Student: What are the two sequences?

Tutor: The target is the BH2962 protein from Halalkalibacterium halodurans: MRQLEIIQRWIDENQLVVISLLEDDRKVIGRILHYDSKNRACLVYDDDGKSVHHLALTEIQSIKRTDGMKKGG

The starting binder is an antibody Fv, with heavy and light variable domains: VH: EVQLVESGGGLVQPGGSLRLSCAASEFSVSSYDMSWVRQAPGKGLEWVSVITEDVLILYADSVKGRFTISRDSSKNTLYLQMNSLRAEDTAVYYCARNFSEDGGGYWGQGTLVTVSS VL: DIQMTQPPSPLFASVGDRVTITCRASQSVKDYLAWYQQKPGKAPKLLIYKASTLESGVPSRFSGSGSETEFTLTISSLQPDDFATYYCQQDYSDTITFGQGTKVEIK

This is the structural model for those sequences.
Amino acid sequence: MRQLEIIQRWIDENQLVVISLLEDDRKVIGRILHYDSKNRACLVYDDDGKSVHHLALTEIQSIKRTDGMKKGG
Amino acid sequence: EVQLVESGGGLVQPGGSLRLSCAASEFSVSSYDMSWVRQAPGKGLEWVSVITEDVLILYADSVKGRFTISRDSSKNTLYLQMNSLRAEDTAVYYCARNFSEDGGGYWGQGTLVTVSS
Amino acid sequence: DIQMTQPPSPLFASVGDRVTITCRASQSVKDYLAWYQQKPGKAPKLLIYKASTLESGVPSRFSGSGSETEFTLTISSLQPDDFATYYCQQDYSDTITFGQGTKVEIK
């Protein structure tokens, strides 16, 4: 339950996160736009790719918030 | 009964690395929020990191970028990889299963990490 | 980070006393507040979670109250086993923090 509250807070704050995917240790650096707790999936805006991903939690190894990461220049 | 057994502590020089392990029994480490909490000698409790039962990983500001929490479900073990160690990281490190809506918080007996020249 | 403040140690008390320990949060943590007991050389033990819910197996002389920024742990009649250090802990924010601890010592 606290995970849902933390994720919703990150959504509300437009928090930058690093999503580590299970496949090939890929990472998406972006923002969670919506979390569907019933279907265990989220919509993520990929800051680098400028695109939206629909990710099932079964595809995700971890999500952590990131501070101090600078936008590409 | 629920048990958590930490290991991997020891003496290490500043700038060094150490990996702590926490073997769990009677529950799956993937089914609960799991934390590392440390206590410097004679001092209070300081939370270090949590990995949630699902996908979130959170760190205290004092360890961000230096410490990495992880778990291995096949070994039912929680890990803390500690890099770039400093003297202020000297503490007993506890592995803990976080309480849920129904309680059930449990702690191991800790493993001592000493960071000294 | 949300700073958690407890009264300074030690808190002197006698067996049979009603003991109260306060915990103040630097900002609201709603009811996301826990209390732990720790004795020398041992791991902390959970007493209270969600501000006022007693953990299974904890004696009923322990109780918790409060919300938002002000919380109290109460021991209604102090027993010899209750001389220990007590910590409050918030887990409302995405950084968990403890109070500095309050040691209850024999008067």

Student: Where do they meet?

Tutor: The heavy chain's CDR-H2 lies against the target's N-terminal helix at Q3, I6, I7 and W10, and pairs backbones with a strand at I63. The light chain reaches target R2, E5, R9, W10 and R65. Numbering runs sequentially along each chain, and residues not marked heavy or light are the target's.

All structures here, and all verdicts on whether binding rises, falls or holds, are computed rather than measured. Each trial modifies the best design so far, the template, and is compared with it.

Student: What does Y to R at light position 32 do?

Tutor: Computed binding goes down. This CDR-L1 tyrosine packs against target R2 and E5 and hydrogen-bonds to E5. Arginine loses those contacts and puts a positive charge beside R2, and the pose shifts. Repulsion is a likely contributor.

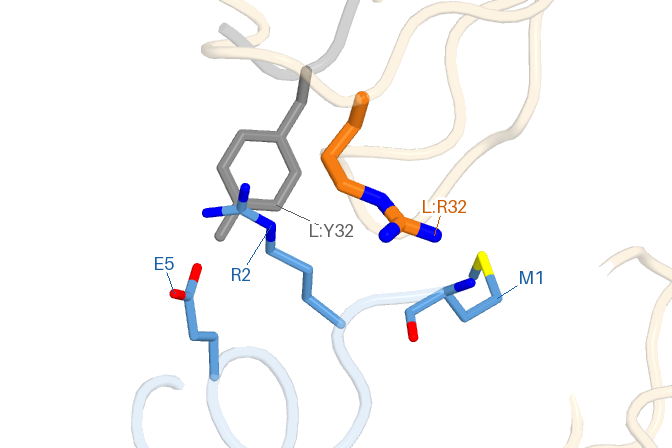
Y to R at light position 32 near target M1, R2 and E5, with the old side chain gray, the new one orange and target residues blue, as in every close-up. These views use one predicted model apiece and draw its polar contacts as dashes; the text follows the consensus of the predictions, so the two can differ.

Student: And L to Y at heavy position 56?

Tutor: It is predicted to bind much more weakly. The leucine nestles among target Q3, I6, I7, W10 and I63, a largely hydrophobic patch. With tyrosine, no reliable pose emerges, perhaps because the larger ring does not fit.

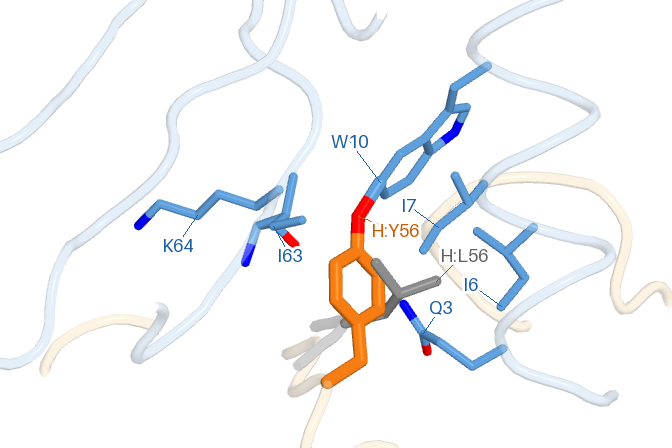
L to Y at heavy position 56, with target Q3, I6, I7, W10, I63 and K64.

Student: What about Y to S at light position 32 with D to N at light position 91?

Tutor: The calculation strongly disfavors the pair. Both original residues pack against target R2, and the CDR-L3 aspartate forms a salt bridge with it. The ring and the charge disappear together, and the complex cannot be placed confidently, so neither mutation can be blamed alone.

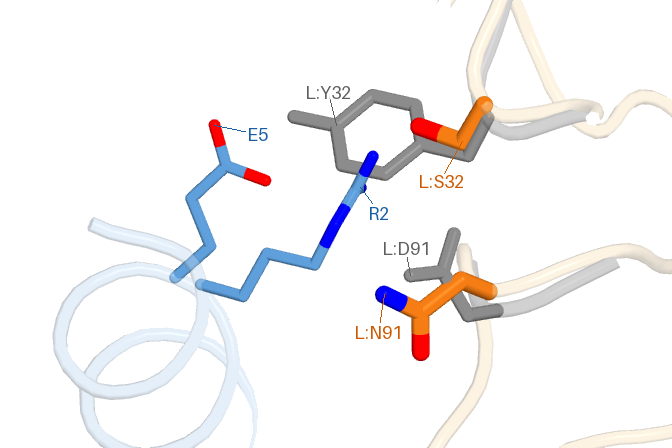
Y to S at light position 32 and D to N at light position 91, laid onto the template's pose beside target R2 and E5.

Student: How does S to L at light position 93 fare?

Tutor: It is expected to reduce affinity greatly. The serine only grazes target R9, so its contacts explain little, and the variant has no dependable pose. Leucine may crowd CDR-L3 or alter its shape.

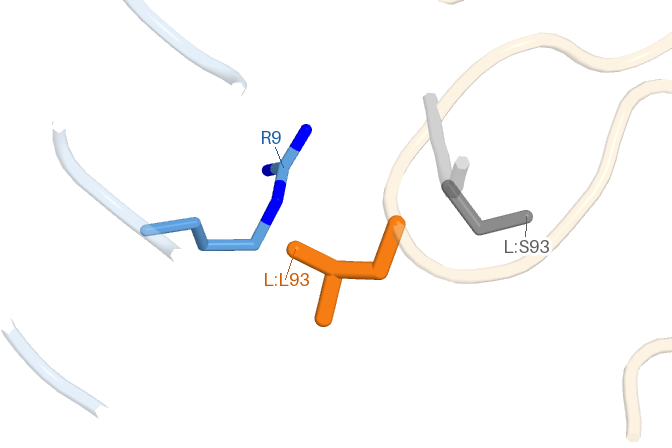
S to L at light position 93, laid onto the template's pose near target R9.

Student: What happens with E to T at heavy position 53 and I to E at heavy position 57?

Tutor: Computed binding goes up sharply, and this becomes the template. Heavy E53 has no stable target contact, whereas threonine hydrogen-bonds to Q3 and, through its backbone, to R40. Heavy E57 keeps isoleucine's backbone bond to I63 and packing on S62, adding a hydrogen bond to S62 and packing on K64. An acid plausibly suits that hydroxyl and lysine, though this trial cannot divide the credit.

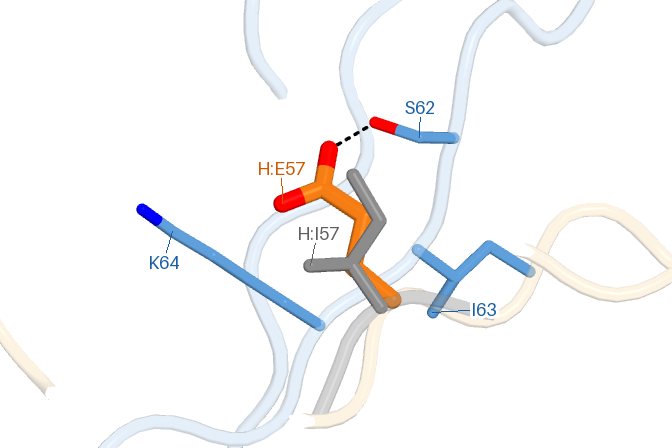
I to E at heavy position 57, with target S62, I63 and K64.

Student: And L to I at heavy position 56 with S to P at light position 93?

Tutor: This variant is predicted to bind more weakly. Isoleucine keeps the helix contacts but misses target I63. Proline packs against R9, while neighboring light Y92 loses a backbone hydrogen bond to R2. Either the altered branching or the stiffer loop could be responsible.

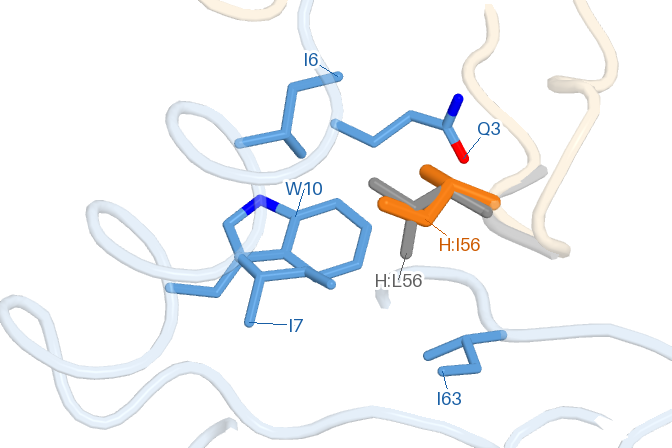
L to I at heavy position 56, with target Q3, I6, I7, W10 and I63.

Student: What of D to Q at heavy position 54 with V to W at heavy position 55?

Tutor: Computed binding falls steeply. Glutamine still hydrogen-bonds to target Q3 and Y35, but gives up the R40 salt bridge and packing on Y35 and L57. Tryptophan keeps the backbone bond to I63, yet rests on Q61 instead of valine's partners I60, S62 and I63. Lost charge and poorer fit may both matter.

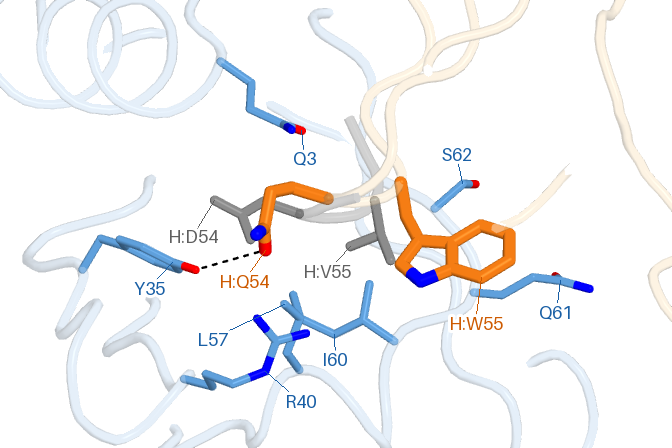
D to Q at heavy position 54 and V to W at heavy position 55, with target Q3, Y35, R40, L57, I60, Q61 and S62.

Student: How about S to W at light position 93?

Tutor: It is heavily disfavored by the calculation. The serine now just brushes target M1 and R2, and tryptophan leaves the pose uncertain. As with leucine, bulk may be the difficulty.

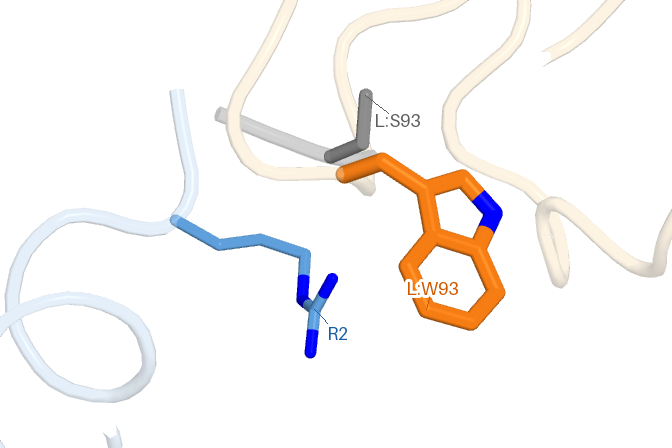
S to W at light position 93, laid onto the template's pose near target R2.

Student: What does E to L at heavy position 57 do?

Tutor: A large drop in affinity is expected. Leucine retains the backbone bond to target I63 and packing on S62, but loses the S62 hydrogen bond and the K64 contact. This single mutation suggests that glutamate's side chain matters beyond the backbone pairing.

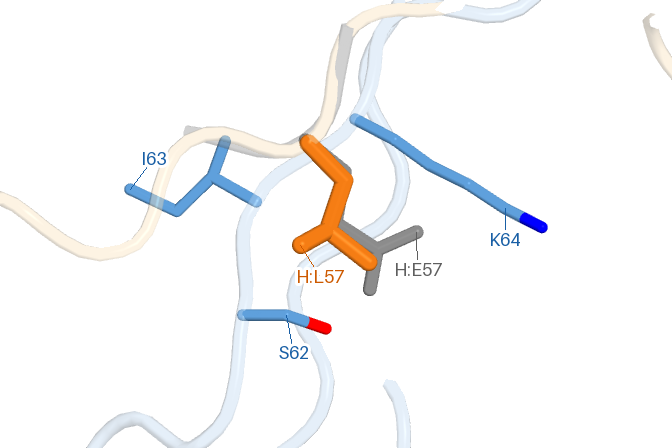
E to L at heavy position 57, with target S62, I63 and K64.

Student: And T to M at heavy position 52 with D to L at heavy position 54?

Tutor: Computed binding goes down. Methionine trades a hydrogen bond to target Q3 for packing on Q3 and I6. Leucine reaches L4 and I7 but forfeits the Y35 hydrogen bond and R40 salt bridge. The added hydrophobic contact apparently fails to repay the polar losses.

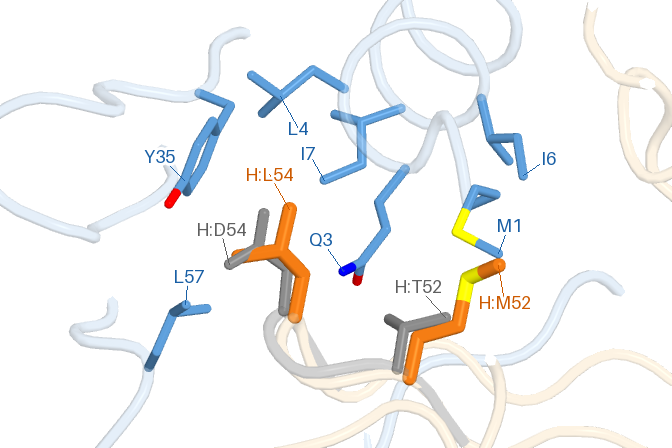
T to M at heavy position 52 and D to L at heavy position 54, with target M1, Q3, L4, I6, I7, Y35 and L57.

Student: What about D to E at light position 94?

Tutor: It is predicted to bind more tightly and is carried forward. Glutamate preserves the salt bridges to target R9 and R65 and packing on I6, while adding packing on R9 and W10 and a hydrogen bond to W10. The extra methylene probably gives the same charge a better reach.

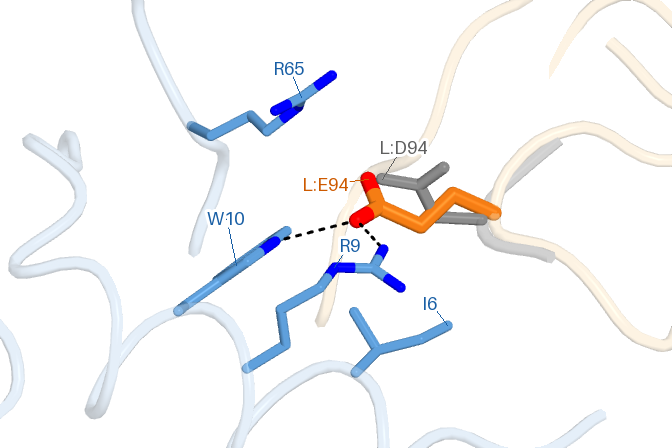
D to E at light position 94, with target I6, R9, W10 and R65.

Student: How does Y to G at heavy position 59 fare?

Tutor: The calculation favors it, so it joins the template. Neither residue touches the target consistently, and some packing elsewhere on M1 and S62 is lost, so the contacts do not explain the gain. Glycine might let CDR-H2 settle differently.

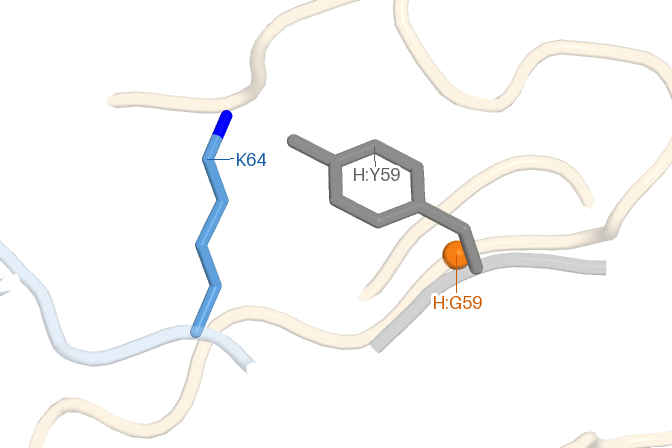
Y to G at heavy position 59, with target K64.

Student: And L to M at heavy position 58?

Tutor: Computed binding is essentially unchanged, and the template keeps leucine. Leucine packs against target M1 and W10, methionine against M1 and I6. One hydrophobic contact seems to substitute for another.

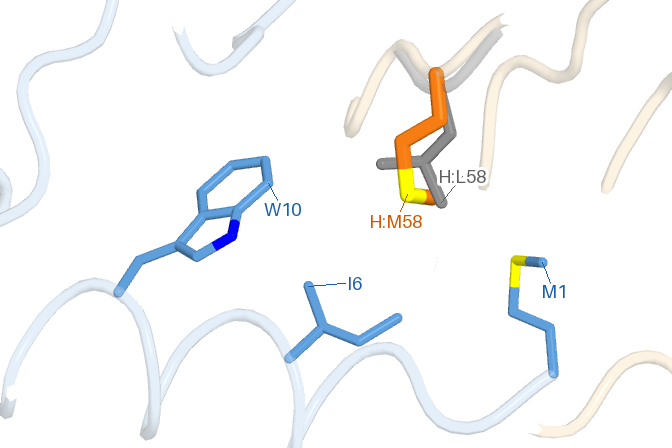
L to M at heavy position 58, with target M1, I6 and W10.

Student: What does S to W at light position 93 do in this template?

Tutor: It is again predicted to bind far more weakly, without a trustworthy pose. The serine makes only glancing contact with target M1, so a residue that contributes little directly is not necessarily free to change.

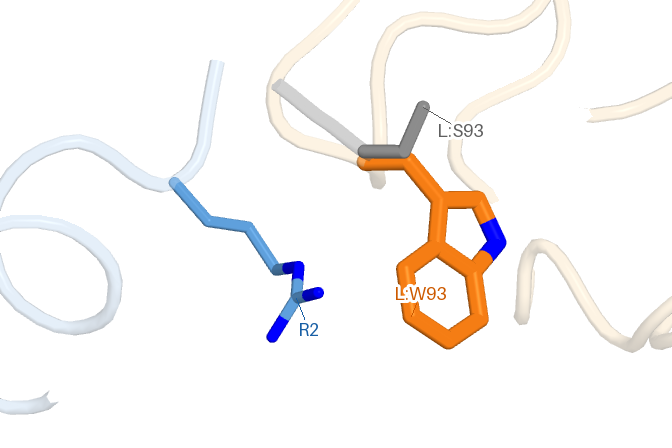
S to W at light position 93, laid onto the template's pose beside target R2.

Student: And E to R at heavy position 57?

Tutor: It is expected to reduce affinity substantially. The pose shifts, and the bonds to target S62 and I63 and packing on K64 give way to contacts with the I60 backbone and Q61. A positive charge near K64 may drive that displacement.

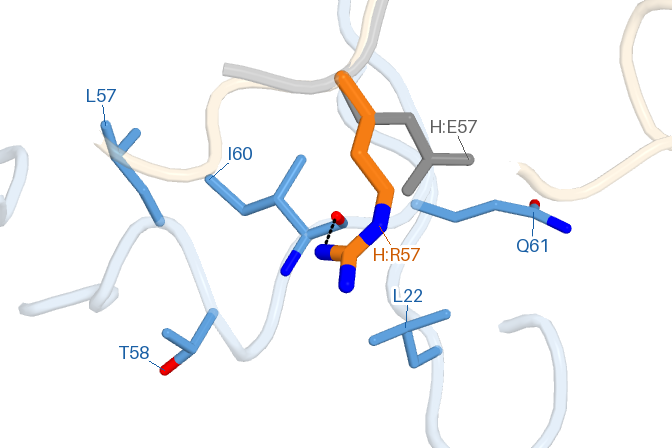
E to R at heavy position 57, with the template laid onto the new pose and target L22, L57, T58, I60 and Q61 drawn.

Student: Which design is best overall?

Tutor: The one carrying heavy T53, E57 and G59 with light E94. It is predicted to bind much more tightly than the start, with a confidently modelled interface: VH: EVQLVESGGGLVQPGGSLRLSCAASEFSVSSYDMSWVRQAPGKGLEWVSVITTDVLELGADSVKGRFTISRDSSKNTLYLQMNSLRAEDTAVYYCARNFSEDGGGYWGQGTLVTVSS VL: DIQMTQPPSPLFASVGDRVTITCRASQSVKDYLAWYQQKPGKAPKLLIYKASTLESGVPSRFSGSGSETEFTLTISSLQPDDFATYYCQQDYSETITFGQGTKVEIK

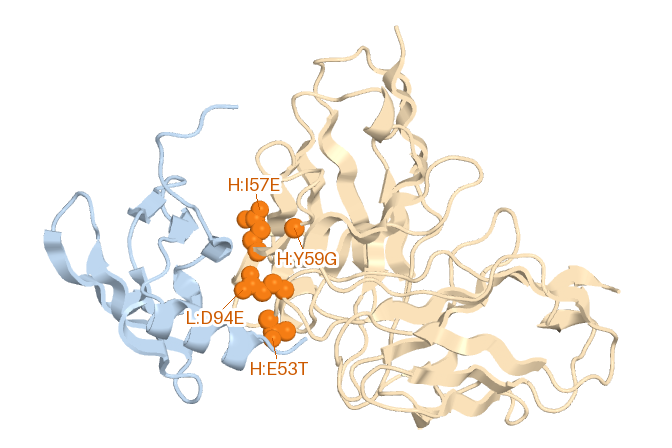
The whole final complex, with the target pale blue, the binder pale orange and side chains that differ from the start as orange spheres.

Student: So what does this target want from a binder?

Tutor: The predictions favor a CDR-H2 that pairs with target I63 through heavy V55 and E57 and sets heavy L56 against I6, I7 and W10. Heavy position 58 accepts leucine or methionine, and glycine is preferred to tyrosine at heavy 59.

Around that core, they favor acids facing basic residues: heavy D54 at R40, heavy E57 at S62 and K64, and light E94 at R9 and R65. Heavy T52 and T53 supply hydrogen bonds to Q3, while light Y32 and D91 meet the target's N-terminus. The support for heavy 52 through 55 and light 91 comes only from paired mutations.

They disfavor arginine at light 32, leucine or arginine at heavy 57, tyrosine at heavy 56, and bulky replacements for light S93.